Editing a nanobody against a bacterial SUFU protein

The target was Suppressor of fused protein SUFU from Actinomycetes, possibly a single domain of it: MTVPEGHGVSPYAELMLCLPADWPLTRLTGLDDDPAGWPLRVLKQVARLPHEYGTWIGEWHSVPNGDPAQPYATDTPFAGVVVTPMLRVPPEARTIAVRSGIRIALLALIPLHPDEIAVKVEHGTDALIEVLDRGRVTELLEPRRRSYA

The starting binder was a nanobody of 126 residues: QVQLVESGGGLVQAGDSLRLSCAASGRTSSTHTVAWFRQAPGKEREFVAAIIPKILLTYYADSVRGRFTISKDNAKNTVNLRMNSLKSEDTAIYYCAAVETPRGNPYFKPEEYDYWGQGTQVTVSS

Predicted starting complex, target first:
């Protein structure tokens, strides 16, 4: 991922989805015919965007699933994601040091309902953060969480 | 080619909101990125916001983050800039710009953009 110089954003990042412990791991195939595979499909989809579009992705960027946004699978209402810092860890644990003094930012994908996506589009990032705070939403995927928009 | 026409500028009071529109015509389907820039008297043209319309990814200058929102309107084929909580510092000529094949990625440099509108004046009085 190429990040614009002078923006204060780390040029190194890893994208994460945190699944509940009972997610059927054998169904995480990335193929579109299994509803349980959508988290991997989304992770791959977002990870490819910097290269495919010659751009960069950082904290609080949102990626709707199409225009208009459509659910990722038949059994989920989630229709987009927002890129966030790892909200459940202390700030100092939100990067990791690797060889040669390089630090990698850990960024999570939080799935969003269509009306939560609309909040960000219409009212900006701070408004979405208030929605997520209201629901105590974190990077841990809750498949049946309601919208807090 | 692509033609861009801005509208919606005017005189407003500090704290007010204003919505600018950038109407695009011509070969708009090949447009990769649309952006708003502004230029105050005696200053260089500066980046305000950008959108990649196909994936709805948006970028903002730090000075406008949280106050301005860039969006697209598919029905009108426009890219809009909603400007809330306007300050006297926001006074400038606002330009819409577009590029078909980006040359790199910061999207915040004017030389990255091939097509420009004529500009619309926004004046914020205190």
């Amino acid at each position: 991922m190429t990040v614009p110089e002078g923006h204060g954003v780390s040029p190194y990042a890893e994208l994460m989805l945190c699944l509940p412990a009972d997610w059927p791991l054998t169904r995480l195939t990335g193929l579109d015919d299994d509803p349980a595979g959508w988290p991997l499909r989304v992770l791959k989809q977002v990870a490819r965007l910097p290269h495919e579009y010659g751009t960069w992705i950082g904290e609080w960027h949102s990626v709707p699933n199409g225009d208009p946004a459509q659910p990722y699978a038949t059994d989920t209402p989630f229709a987009g994601v927002v890129v966030t810092p790892m909200l459940r860890v202390p700030p100092e644990a939100r990067t990791i040091a690797v060889r040669s003094g390089i630090r990698i930012a850990l960024l999570a994908l939080i799935p969003l309902h269509p009306d939560e996506i609309a909040v960000k589009v219409e009212h900006g990032t701070d408004a979405l953060i208030e929605v997520l705070d209201r629901g105590r939403v974190t990077e841990l995927l809750e498949p049946r969480r309601r919208s807090y928009a | 080619q692509v033609q861009l026409v801005e509208s919606g500028g005017g005189l407003v009071q500090a704290g007010d909101s204003l919505r600018l529109s950038c109407a695009a015509s011509g070969r708009t389907s090949s447009t990769h990125t649309v952006a708003w820039f502004r230029q105050a008297p005696g200053k260089e043209r500066e980046f305000v916001a950008a959108i990649i319309p196909k994936i709805l990814l948006t970028y903002y200058a730090d000075s406008v983050r949280g106050r301005f929102t860039i969006s697209k309107d598919n029905a009108k084929n426009t890219v809009n800039l909603r400007m809330n909580s306007l300050k006297s510092e926001d006074t400038a000529i606002y330009y819409c710009a577009a590029v078909e094949t980006p040359r790199g990625n910061p999207y915040f440099k004017p030389e990255e953009y091939d097509y420009w509108g004529q500009g619309t004046q926004v004046t914020v009085s205190s």

The site combined a helix carrying target L49 and Y53, the following loop from G54 to I57, a strand from H61 to P64, and loop residues including T2, P4, H7 and D67. The binder's CDR2 loop lay across the helix and strand, CDR3 reached the target's N-terminal region, and CDR1 touched target Y53. Numbering is sequential along each chain, not an antibody scheme.

All structures and effects described here came from a structure prediction model, and real binding may differ. Each mutant was made from, and compared with, the baseline, meaning the best design up to that point.

The first mutant, E100G with Y107I, was expected to hurt. Binder Y107 had hydrogen bonded to the backbone of target Y53 and G54 and rested against T55, whereas E100 had no stable partner. Isoleucine cannot make those side-chain bonds, and glycine may have loosened CDR3, but the mutant could not be placed reliably enough to check either idea.

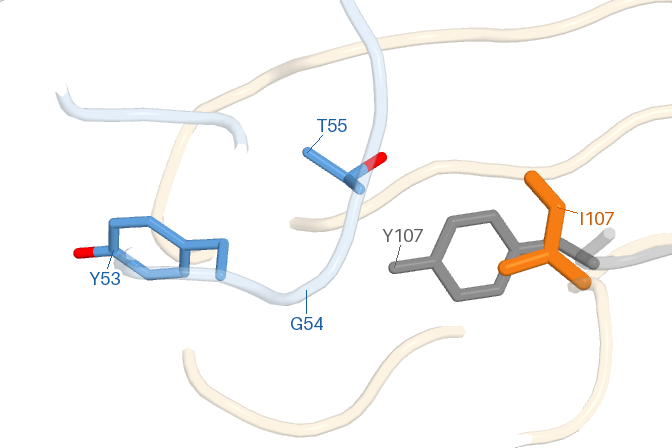
Y107I, overlaid on the earlier pose, by target Y53, G54 and T55, with the old side chain gray, the new one orange and target residues blue. Only one of the repeated predictions is pictured each time, with dashes for its possible hydrogen bonds; the text goes by what most predictions agree on, which may be fewer bonds.

With L57I and G104Q, the modelled interaction got weaker. Binder L57 had leaned on target H61, and G104 had grazed target G54. No dependable pose emerged. Branching nearer the backbone at 57, or adding a side chain at 104, may have spoiled the fit.

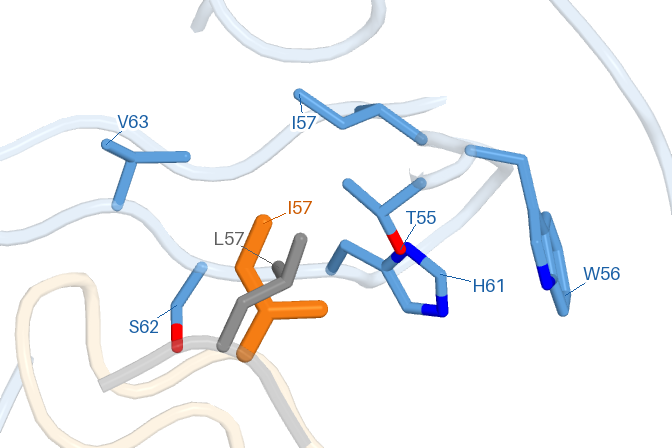
L57I near target W56, I57, H61 and V63.

T58D and F108M together were expected to help. Binder T58 had only brushed target H61 and K120, but D58 made a backbone hydrogen bond to H61 and a salt bridge with K120. M108 kept the phenylalanine's contact with target H7 and lost P4, while binder L56 came away from target D67. Pairing an acid with the lysine was the likeliest benefit, although it was not tested alone. Both edits entered the baseline.

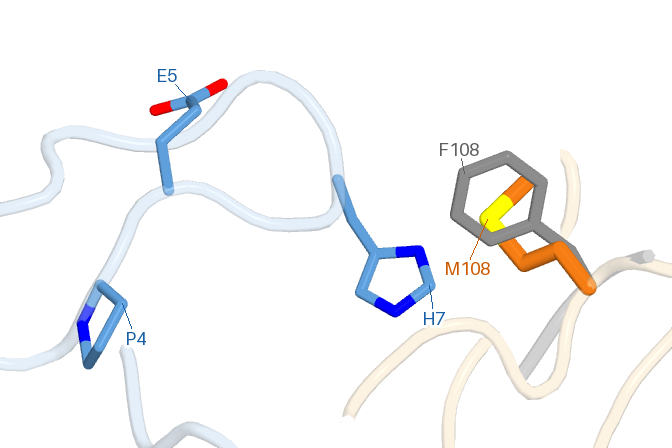
F108M beside target P4, E5 and H7.

The modelled interaction grew stronger with P53Y and Y107F. In the baseline, binder Y107 had shifted to hydrogen bond with target H7 and W56 and lie against H7. Phenylalanine, lacking the hydroxyl, packed against W56 instead. Binder position 53 had no lasting contact before or after, but nearby I52 gained target Y53 and L56 regained D67. Replacing the proline may have let CDR2 settle differently. Both edits were carried forward.

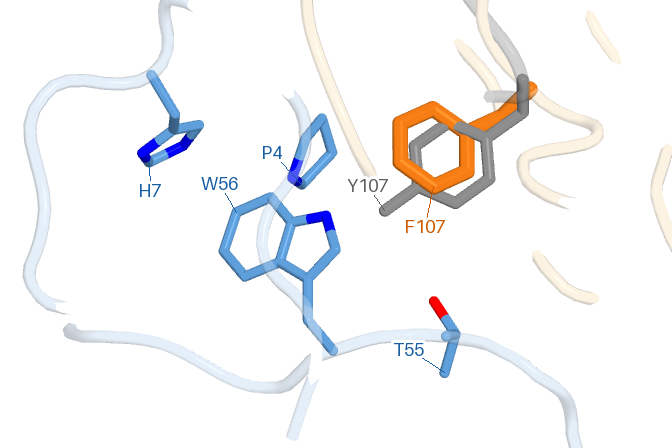
Y107F with target P4, H7, T55 and W56.

Combining Y59W with F107Y weakened the modelled interaction. Binder Y59 had hydrogen bonded to target T55 and the backbone of W56 while packing against W56 and H61. Tryptophan merely skimmed T55, and binder D58 lost its bond to H61. Y107 traded the packing on W56 for bonds to the backbone of target Y53 and G54. The larger ring at 59 probably fitted poorly, though reverting 107 may also have cost something.

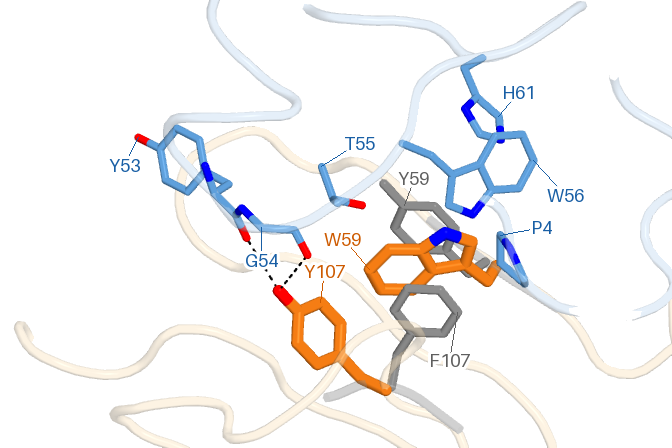
F107Y and Y59W among target Y53, G54, T55, W56 and H61.

T31I with F107I left the modelled interaction about the same, and the baseline stayed. Binder position 31, in CDR1, had no regular partner in either form. I107 gave up the ring's contact with target W56 and hardly reached T55, suggesting that an aromatic residue was not essential there.

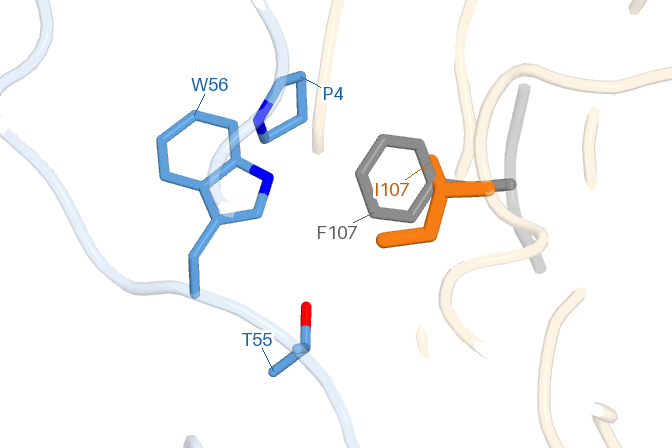
F107I near target P4, T55 and W56.

The pair N105Y and F107E was expected to help. Binder N105 had scarcely touched target P4. Tyrosine lay against P4, G54, T55 and W56 and hydrogen bonded to T2, including its backbone. E107 replaced the packing on W56 with a hydrogen bond to it, a natural pairing for a carboxylate and an indole NH. The tyrosine plausibly helped by spanning two target loops, but the edits' shares could not be separated. This mutant became the baseline.

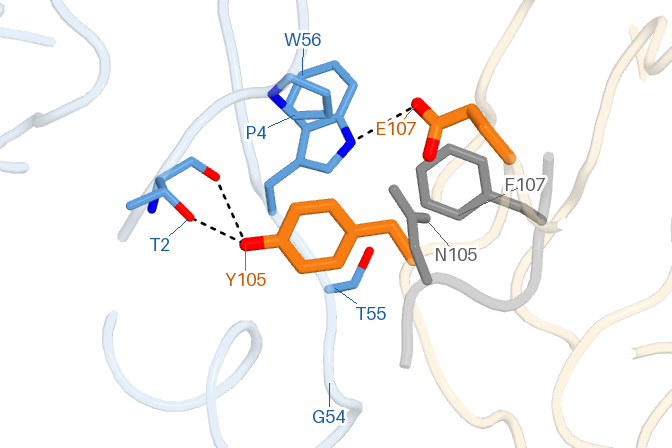
N105Y and F107E with target T2, P4, G54, T55 and W56.

A weaker modelled interaction followed Y59F and R103T. Binder F59 still packed against target W56 and H61 but lost the hydrogen bonds to both T55 and the W56 backbone. Binder Y105 also lost one bond to target T2. Since position 103 made no consistent contact either way, the missing hydroxyl was the more likely cause.

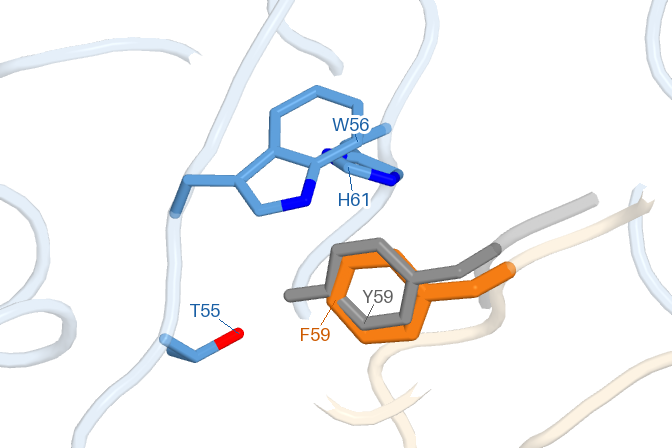
Y59F beside target T55, W56 and H61.

I55K plus G104V was expected to hurt badly. Binder I55 had sat against target L49 and Y53, a hydrophobic patch unlikely to welcome a charge. Valine also added bulk where binder G104 passed close to target G54. Either could have been responsible, as the mutant had no trustworthy pose.

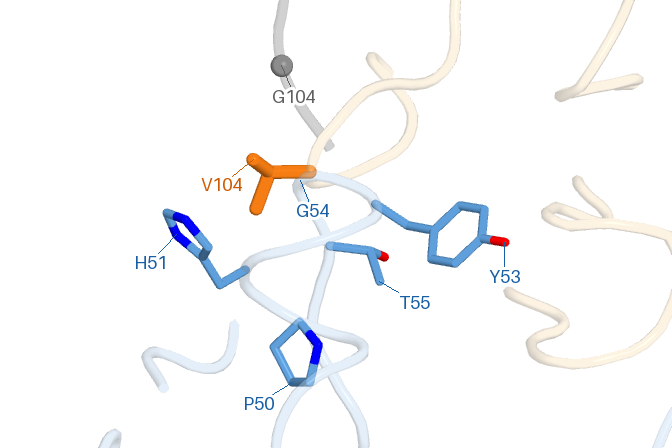
G104V, overlaid on the earlier pose, near target H51, Y53, G54 and T55.

Y105Q and E107I made the modelled interaction much weaker. Neither new residue held on to the target, so binder Y105's contacts with T2, P4 and G54 through W56 vanished along with E107's bond to W56. Binder I52 also left target T55. Isoleucine at 107 had been tolerated earlier, before Y105 was present, which pointed tentatively to the lost tyrosine.

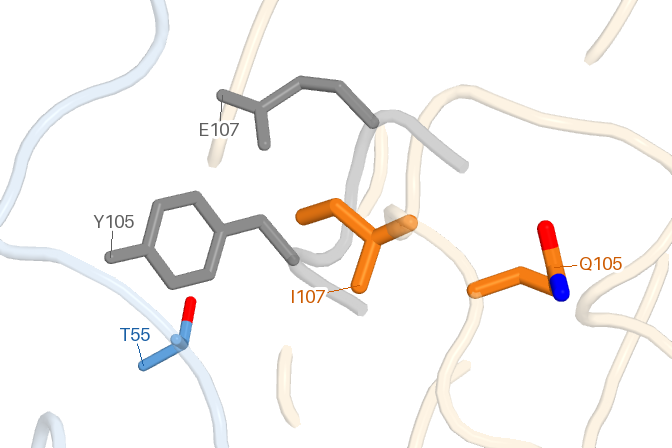
Y105Q and E107I near target T55, with the old binder overlaid on the new pose.

For I55F with G104Q, the modelled interaction weakened sharply. Binder F55 still lay against target L49 and Y53, and Q104, like the glycine, only grazed G54. Around them, binder K54 gained a hydrogen bond to target Y53, and L56 gained packing and a backbone bond with S62. However, L56 left D67, I52 left Y53, and framework R82 lost its bond to the backbone of target E122. The larger ring may have displaced CDR2, but these exchanges did not clearly explain so large a drop.

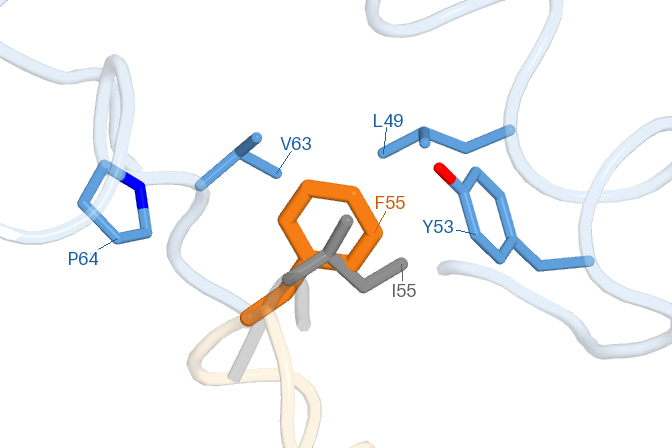
I55F with target L49, Y53, V63 and P64.

L56F and Y59N were expected to hurt considerably. Binder L56 had rested on target P64 and D67, and Y59 had engaged T55, W56 and H61. The new contacts could not be modelled with confidence. Asparagine was probably too short to replace the tyrosine, and phenylalanine may have crowded position 56.

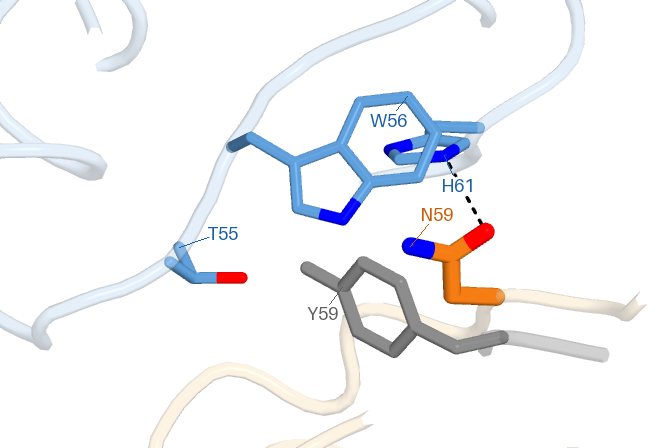
Y59N near target T55, W56 and H61.

After G104N and P106I, the modelled interaction was far weaker. Both binder positions stayed marginal, with 104 still skimming target G54 and 106 moving from the edge of T55 to that of W56. Their neighbours suffered: Y105 lost a bond to target T2 and its packing on W56, and E107 lost its bond to W56. Glycine allows unusual backbone angles and proline restricts them, so the original pair may have shaped CDR3 to present those neighbours.

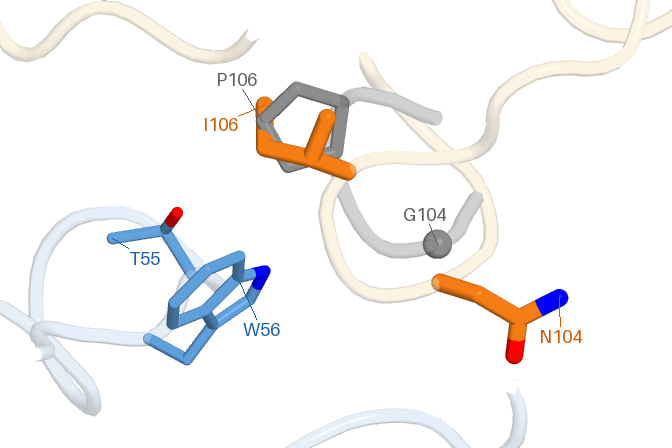
P106I and G104N beside target T55 and W56.

I52F combined with Y59E was expected to do substantial harm. Binder I52 had fitted against target Y53 and T55, where a ring may have been too bulky. Glutamate at 59 offered neither an aromatic face for W56 and H61 nor a hydroxyl to donate a hydrogen bond. With no reliable pose, both explanations remained inferences.

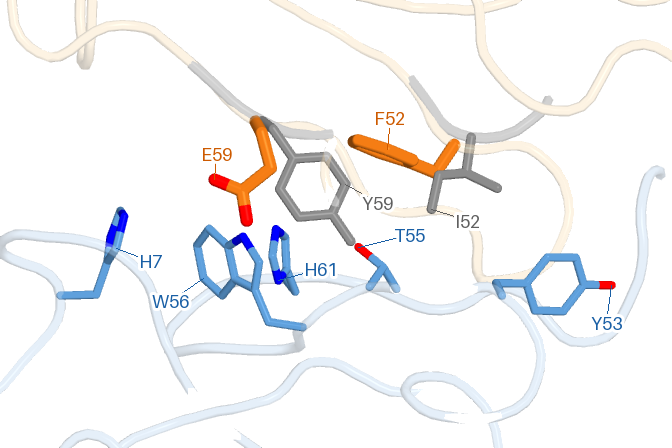
Y59E and I52F, overlaid on the earlier pose, with target Y53, T55, W56 and H61.

The modelled interaction also got much weaker with L57N and Y59I. Binder L57 had by then been packing against target I57 as well as H61. The mutant's position was uncertain, but asparagine presumably suited that largely nonpolar contact poorly, and isoleucine could not supply Y59's hydrogen bonds to T55 and W56.

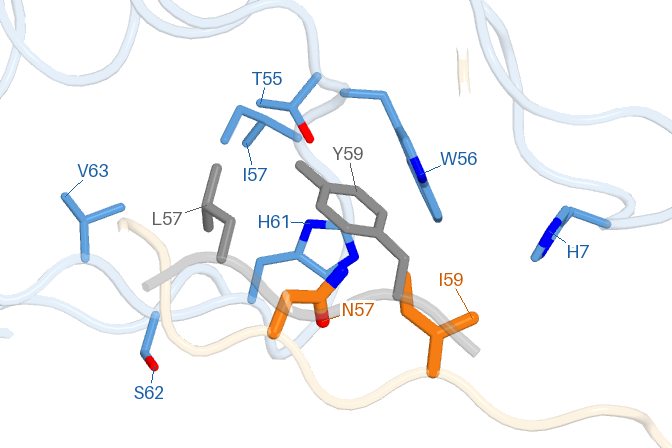
L57N and Y59I among target T55, W56, I57 and H61.

Pairing I52F with Y105N was expected to hurt greatly. It enlarged the binder residue facing target Y53 and T55 and removed the ring that linked T2 and P4 to the G54–W56 loop. No convincing pose resulted. Earlier baselines had managed with N105, so I52F may have contributed, though it was never tested alone.

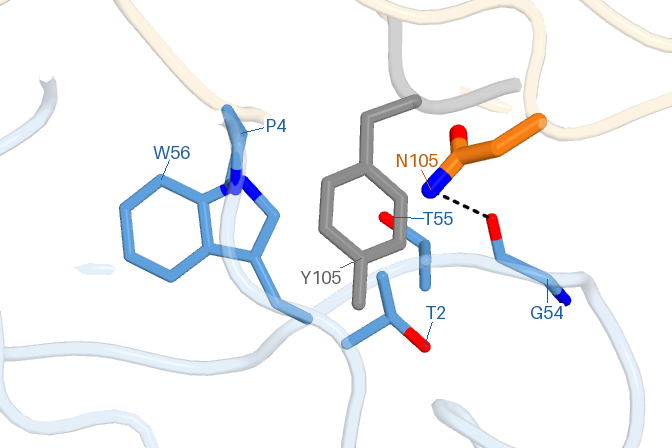
Y105N near target T2, P4, G54, T55 and W56.

The best design was therefore the baseline formed by N105Y and F107E. Relative to the start it carried P53Y, T58D, N105Y, Y107E and F108M. Its modelled interaction was much stronger, and its interface was predicted with moderate confidence.

Its sequence was: QVQLVESGGGLVQAGDSLRLSCAASGRTSSTHTVAWFRQAPGKEREFVAAIIYKILLDYYADSVRGRFTISKDNAKNTVNLRMNSLKSEDTAIYYCAAVETPRGYPEMKPEEYDYWGQGTQVTVSS

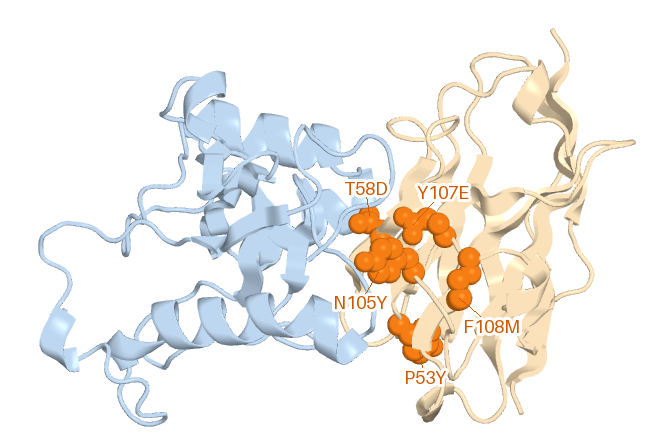
The whole final complex, with the target pale blue, the binder pale orange and side chains that differ from the start as orange spheres.

The predictions favored a binder that held the target's Y53–W56 stretch from several sides. Tyrosines at binder 59 and 105 each combined ring packing with hydrogen bonds, the first at target T55, W56 and H61, the second from T2 and P4 across to W56. Aliphatic side chains suited binder 52 and 55, against target Y53, T55 and L49, and binder 56 and 57, against P64, I57 and H61. Polar contacts completed the interface: binder H32 with the backbone of target Y53, D58 with K120, E107 with W56, framework K72 and N74 with D67, and R82 with E122. Position 107 appeared comparatively tolerant.

The predictions argued against replacing either tyrosine, putting rings at binder 52, 55 or 56, adding charge at 55, swapping out L57, or disturbing G104 and P106. Because every mutant carried two edits, these preferences were firmest where a pattern recurred, above all for keeping Y59 and G104.